Substitutions in a nanobody directed at YaaA

The target was the S4 domain-containing protein YaaA from the Terrabacteria group.

Target sequence: MEKITTEYITLQQFLKFSGIAQTGGEAKIFVKEKEIYVNDEKENRRGRKLYPGDKVKVDGKTFEVL

Starting nanobody, numbered sequentially along the chain: EVQLAESGGGLVEPGGSLRLSCAASGRFRIIDTMGWGRQAPGKQRELVATINSGGRTNYVDSVKGRFTISRDNAKNTVYLQMNSLKPEDTAVYYCNALWEVSPDTGEFSWGQGTQVTVSS

Predicted complex (target, then binder):
Amino acid sequence: MEKITTEYITLQQFLKFSGIAQTGGEAKIFVKEKEIYVNDEKENRRGRKLYPGDKVKVDGKTFEVL
Amino acid sequence: EVQLAESGGGLVEPGGSLRLSCAASGRFRIIDTMGWGRQAPGKQRELVATINSGGRTNYVDSVKGRFTISRDNAKNTVYLQMNSLKPEDTAVYYCNALWEVSPDTGEFSWGQGTQVTVSS
Repeated sequence: MEKITTEYITLQQFLKFSGIAQTGGEAKIFVKEKEIYVNDEKENRRGRKLYPGDKVKVDGKTFEVL
Repeated sequence: EVQLAESGGGLVEPGGSLRLSCAASGRFRIIDTMGWGRQAPGKQRELVATINSGGRTNYVDSVKGRFTISRDNAKNTVYLQMNSLKPEDTAVYYCNALWEVSPDTGEFSWGQGTQVTVSS
């Protein structure tokens, strides 16, 4: 039996979990309209994988994925 | 740093119920959001349910009416009551938390997961 474990979430999932976006459609719009940075680089893709150690800046706050 | 400890997973028959718990411990100012995600073999991780510090809940459509998320702020513990379980609910369920470290910074993490298997 093959066991698959992932250590990441997508930027879309983070935006929905944090309440910044309520839907995937909102997340798709928000990555283009908001100034969102991952590891200090502007990010426009809602499918960006976020791994432990990555930092997301949005709405003036910085969040570290652990 | 925050530690997340999940429990309550197991093997259950279709139509059965399980209650998951996740306790947060460690150093934090406040836990803004707690929740549950799941990942079935060969599939992407999905968010299942969230609850903020004020009690506002959100659910993925596939579990509405069957799953209930709740939270005990005094114990920093989130629960997921899963009723009317179906084979498609089989997955590793992991606890998620978003918390403040300072007014301008926060942290997001998830636990190691607990296996839920719905099978006859």

All structures and binding outcomes described here are computer predictions, not measurements.

1. T50V, in CDR2, was predicted to leave binding essentially unchanged. Valine, like threonine, lay against Phe17 on the target's helix, suggesting that this contact did not need the hydroxyl. Elsewhere, nanobody Asn58 gained a hydrogen bond to the backbone of target Gln22, while several packing contacts shifted. The starting design remained the parent.

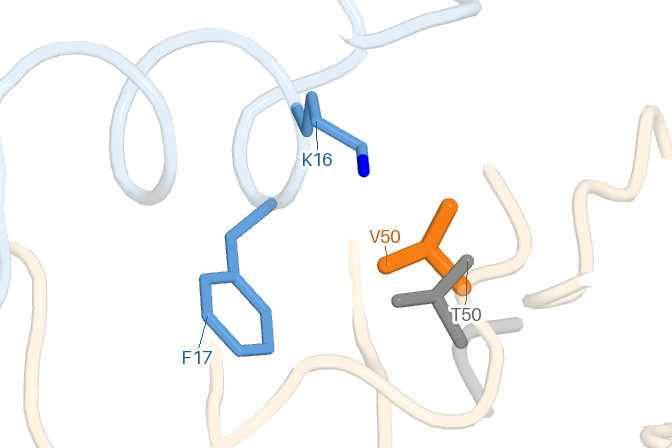
T50V near target Lys16 and Phe17, with the old side chain gray, the new one orange and target residues blue. In every panel, a dashed line is a polar contact in that particular model; a bond that most other predictions lack is treated as absent in the text.

2. G106Y, in CDR3, was predicted to boost binding. Glycine had offered only backbone hydrogen bonds to Thr62 and Glu64 of a target strand. Tyrosine kept these and laid its ring against target Lys61 and Phe63, and nanobody Asp104 also came against Lys61. The gain probably came from covering surface that glycine had left bare. This mutant became the parent.

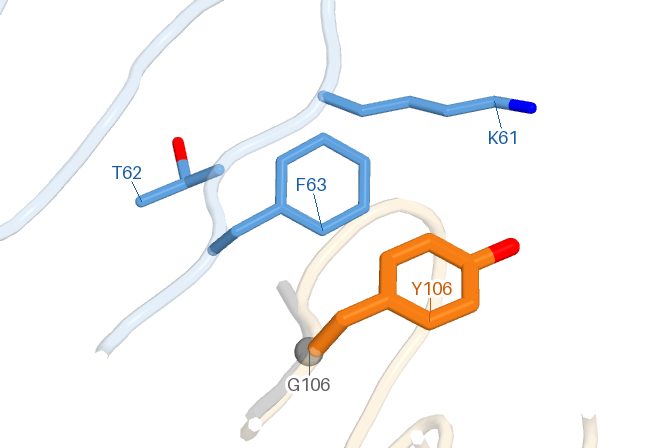
G106Y beside target Lys61, Thr62 and Phe63.

3. The CDR3 pair A97P/Y106K was predicted to destabilize the complex severely, and was dropped. No reliable binding arrangement emerged. Ala97 had only grazed target Phe17, but proline could have distorted the base of the loop, while lysine replaced the ring beside target Lys61 with a like charge. Either substitution might have been responsible.

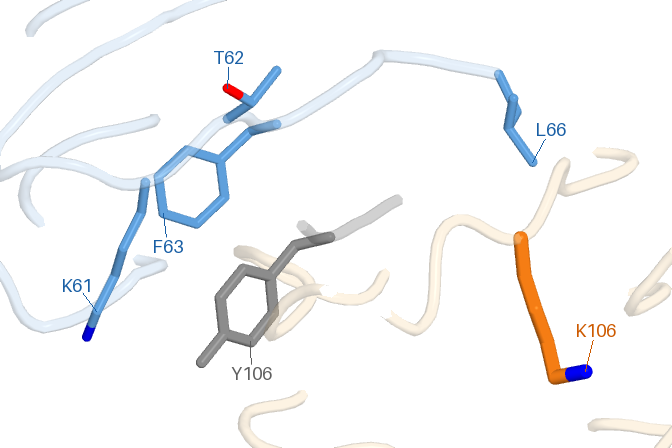
Y106K, laid onto the parent's pose, with target Lys61, Thr62, Phe63 and Leu66.

4. With G35M, in CDR1, binding was predicted to diminish sharply. Gly35 had been in marginal contact with target Phe17, and the mutant could not be placed on the target with confidence. There may have been no room for a long side chain here. Glycine was retained.

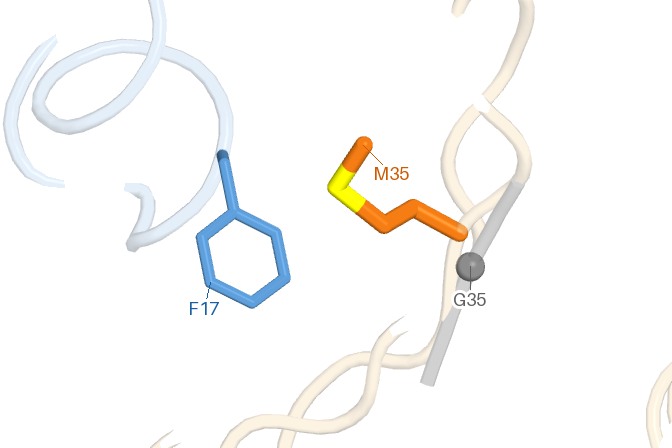
G35M near target Phe17.

5. Y106F was predicted to diminish binding. Phenylalanine preserved both the packing against target Lys61 and Phe63 and the backbone hydrogen bonds, although framework Arg45 of the nanobody lost touch with target Ile9. Tyrosine's hydroxyl had no identified partner, so the local contacts did not explain its advantage. The parent kept Tyr106.

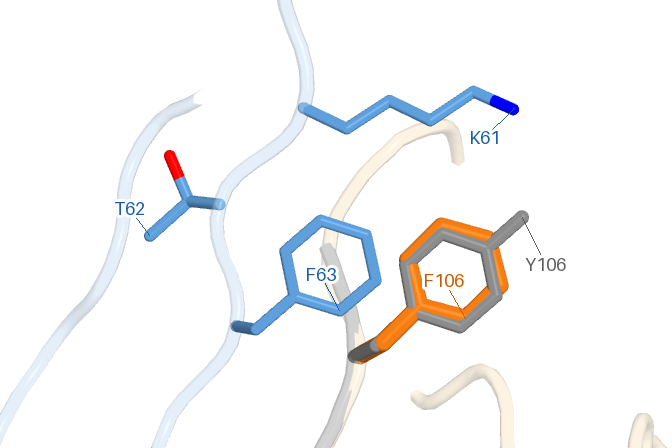
Y106F beside target Lys61, Thr62 and Phe63.

6. L98I, in CDR3, made little difference to predicted binding and was not carried forward. Both isomers nestled against target Phe17, Ser18 and Phe63, where helix and strand meet, so this largely hydrophobic patch seemed to accept either shape. Nanobody Arg45 and Trp110 lost contact with target Ile9 and Pro52, respectively, at no evident cost.

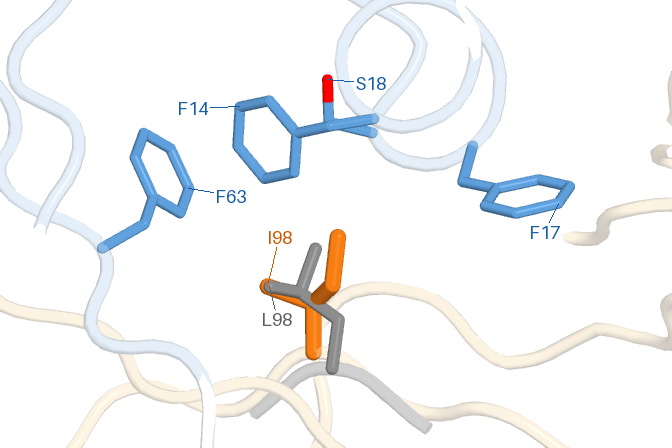
L98I among target Phe14, Phe17, Ser18 and Phe63.

7. D104N, also in CDR3, was predicted to leave the complex about as stable as before. Asparagine, like aspartate, rested against target Lys61 and formed a backbone hydrogen bond with Thr62. The negative charge therefore appeared dispensable, despite the adjacent lysine. The parent was unchanged.

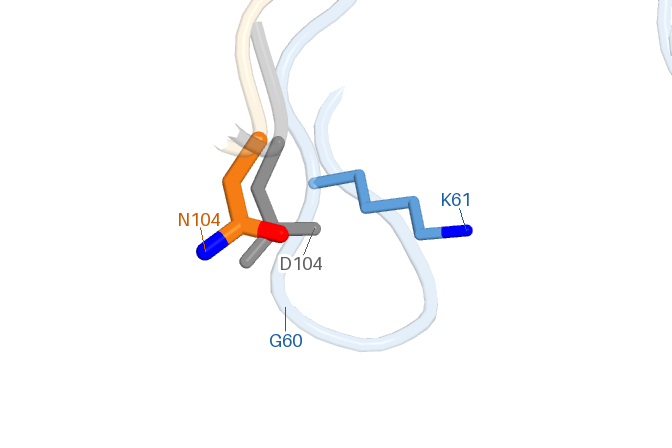
D104N near target Gly60 and Lys61.

8. The neighboring substitution T105S was predicted to destabilize the complex and was set aside. Both residues only brushed target Thr62, and nanobody Gln39 even gained a hydrogen bond to target Thr6, so the contacts did not account for the loss. Threonine's branched side chain may have helped keep this stretch of CDR3 extended.

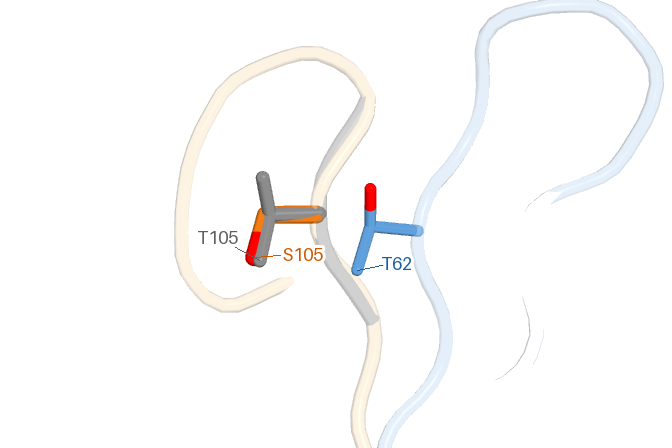
T105S next to target Thr62.

9. For D104K/Y106R, binding was predicted to diminish greatly. Both original residues had leaned on target Lys61, whereas the mutant had no dependable docked structure. Placing two positive side chains by that lysine could have caused repulsion, although the substitutions' separate effects were unknown. Neither was kept.

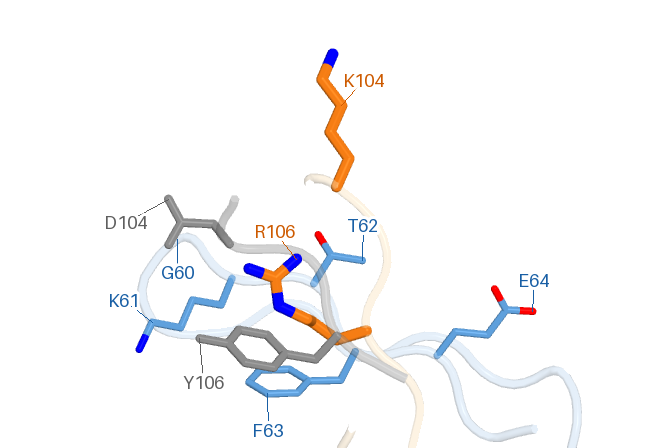
D104K/Y106R, laid onto the parent's pose, along target Gly60 to Glu64.

10. T105N/Y106R was predicted to destabilize the complex markedly and was discarded. It replaced a threonine at the edge of the interface, near target Thr62, together with the ring covering Lys61 and Phe63. With no trustworthy model of the complex, the loss could not be apportioned between them.

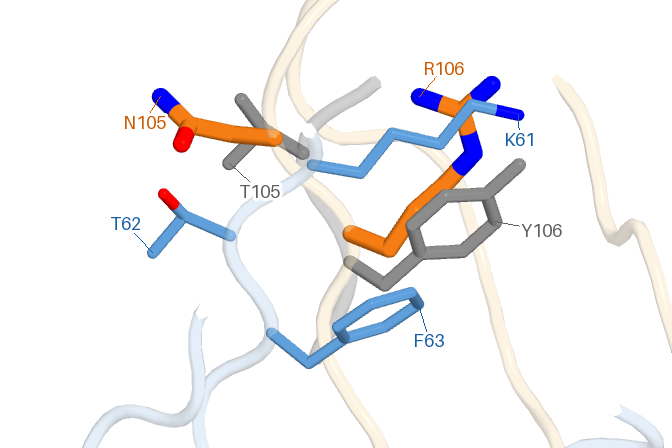
T105N/Y106R with target Lys61, Thr62 and Phe63.

11. G35H was predicted to diminish binding drastically. As with methionine, the slight contact between glycine and target Phe17 gave way to an uncertain binding arrangement. The similar outcome for two chemically different side chains pointed to bulk as the likely problem, and Gly35 stayed.

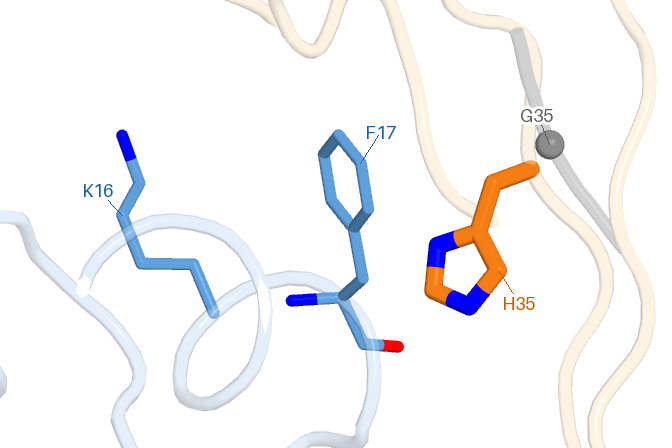
G35H near target Lys16 and Phe17.

12. D104G/F108H, in CDR3, was predicted to destabilize the complex profoundly. Phe108 had sat against target Ile9 and Phe17 while its backbone paired with Glu64 and Leu66; the mutant's placement was unresolved. Histidine may have been too polar for this site, and glycine may have loosened the segment bonded to target Thr62. The parent stood.

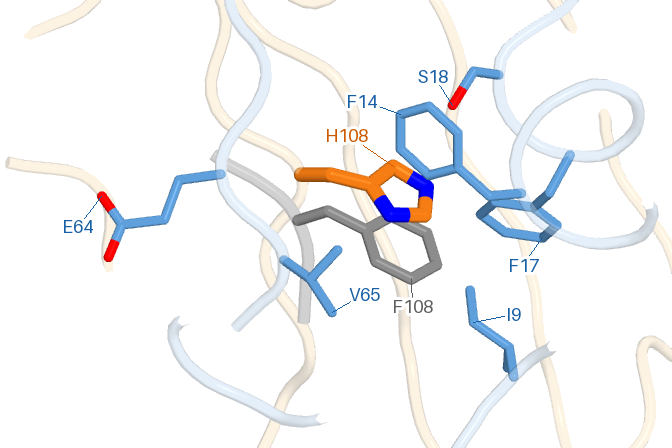
F108H among target Ile9, Phe14, Phe17, Ser18, Glu64 and Val65.

13. With T105V/Y106E, binding was predicted to diminish steeply, and the pair was abandoned. No convincing complex was obtained. Glutamate might have complemented target Lys61, but it offered no ring to cover Phe63, and valine removed a hydroxyl near Thr62. Neither substitution could be singled out.

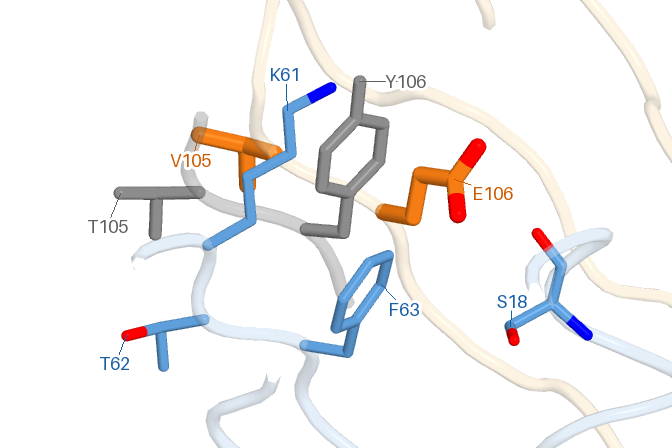
T105V/Y106E with target Ser18, Lys61, Thr62 and Phe63.

14. M34W/Y106I was predicted to destabilize the complex greatly. Met34, in CDR1, had scarcely reached target Phe17. This position usually faces the nanobody's core, where tryptophan might have been too large, and isoleucine may have covered target Lys61 and Phe63 less well than tyrosine. The mutant yielded no reliable interface to test either idea, and was not retained.

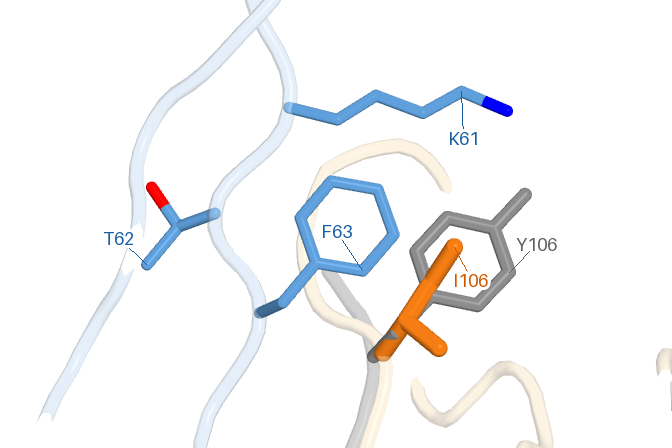
Y106I beside target Lys61, Thr62 and Phe63.

15. T33R/E107N was predicted to boost binding. In CDR1, Thr33 had touched target Phe17, whereas arginine reached the end of the helix, lying along Ser18 and Gly19 and hydrogen bonding to the Ser18 backbone. In CDR3, asparagine kept glutamate's contact with target Leu66 but removed a negative charge close to target Glu64. Both the new hydrogen bond and the relief of repulsion could have helped. The double mutant became the parent.

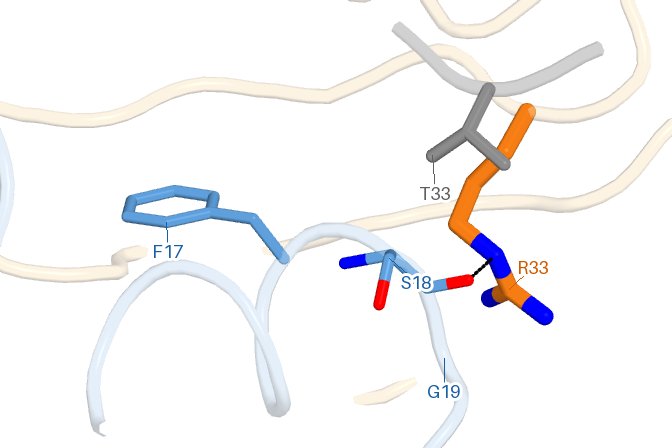
T33R near target Phe17, Ser18 and Gly19.

16. F108M was predicted to stabilize the complex further. Methionine maintained the backbone hydrogen bonds to target Glu64 and Leu66 and the parent's contacts with Phe14 and Phe17, while exchanging Ile9 for Ser18. Its flexible, nonpolar chain may have fitted against the helix better than a rigid ring. This mutant became the new parent.

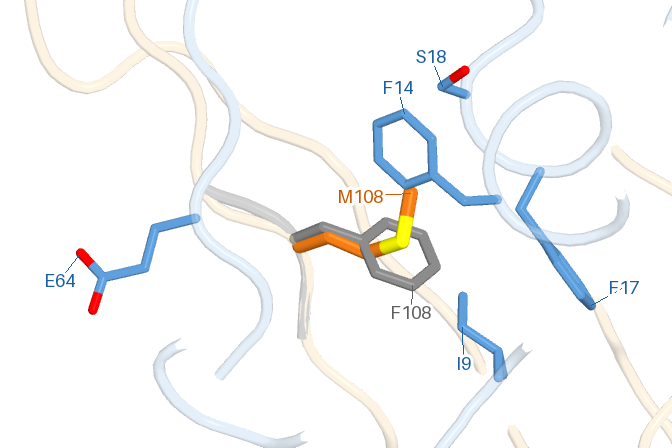
F108M among target Ile9, Phe14, Phe17, Ser18 and Glu64.

17. Y106R, now on its own, was predicted to diminish binding. Arginine preserved the backbone pairing and still lay against target Lys61 and Phe63, but it brought a positive charge close to the lysine, and nanobody Asp104 lost its contact with that residue. Repulsion was a plausible contributor. Tyrosine was retained.

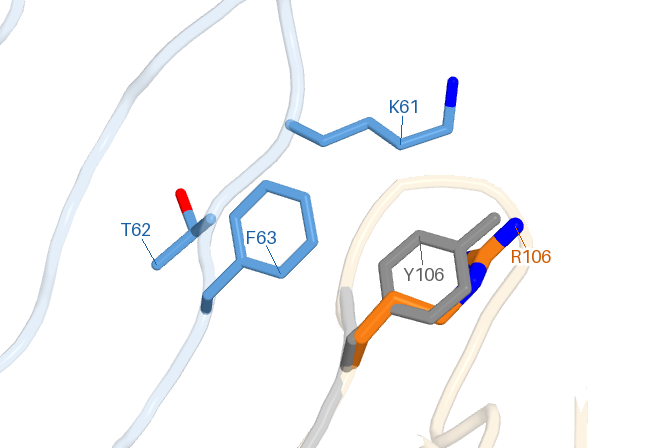
Y106R beside target Lys61, Thr62 and Phe63.

18. R33G was predicted to destabilize the complex substantially. Glycine only skimmed target Phe17, forfeiting the hydrogen bond to Ser18 and the packing along Ser18 and Gly19. Nanobody Leu47 also lost its backbone hydrogen bond to target Gln13, and new contacts, including one between nanobody Arg56 and target Gln22, did not compensate. Arg33 was kept, although this comparison with glycine did not establish its advantage over the original threonine.

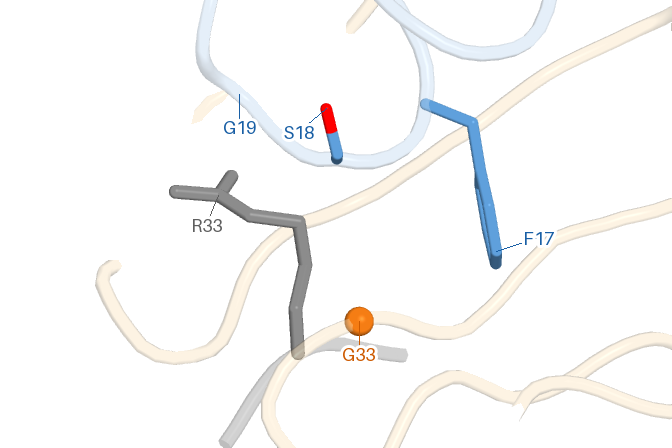
R33G near target Phe17, Ser18 and Gly19.

The best design overall was mutant 16, carrying T33R/G106Y/E107N/F108M. It was predicted to bind far better than the starting nanobody, with a confidently modelled interface.

Final sequence: EVQLAESGGGLVEPGGSLRLSCAASGRFRIIDRMGWGRQAPGKQRELVATINSGGRTNYVDSVKGRFTISRDNAKNTVYLQMNSLKPEDTAVYYCNALWEVSPDTYNMSWGQGTQVTVSS

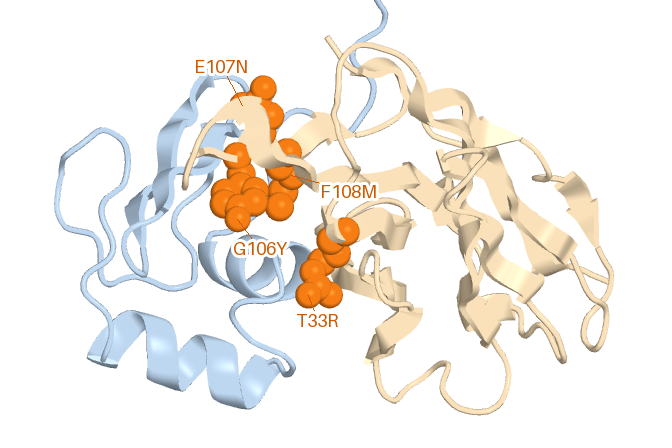
The final complex, with the target pale blue, the nanobody pale orange and side chains that differ from the start as orange spheres.

The predictions favored a binder that paired with the target's terminal strand and covered the adjacent helix. Nanobody positions 104, 106 and 108 supplied backbone hydrogen bonds to target Thr62, Glu64 and Leu66, while Leu47, Thr50, Asn96, Met108 and Trp110 surrounded target Phe17. The preferred side chains were tyrosine at 106, over target Lys61 and Phe63, and flexible, nonpolar methionine at 108, against the helix. Arginine at 33, reaching the backbone of target Ser18, was favored together with neutral asparagine at 107, near target Glu64. Conservative changes were tolerated at 50, 98 and 104, but threonine was preferred to serine at 105.

The predictions argued against bulk at 35, glycine at 33, phenylalanine at 106 and positive charge beside target Lys61. Proline at 97, tryptophan at 34 and histidine at 108 remained suspect, but each was tried only alongside another substitution.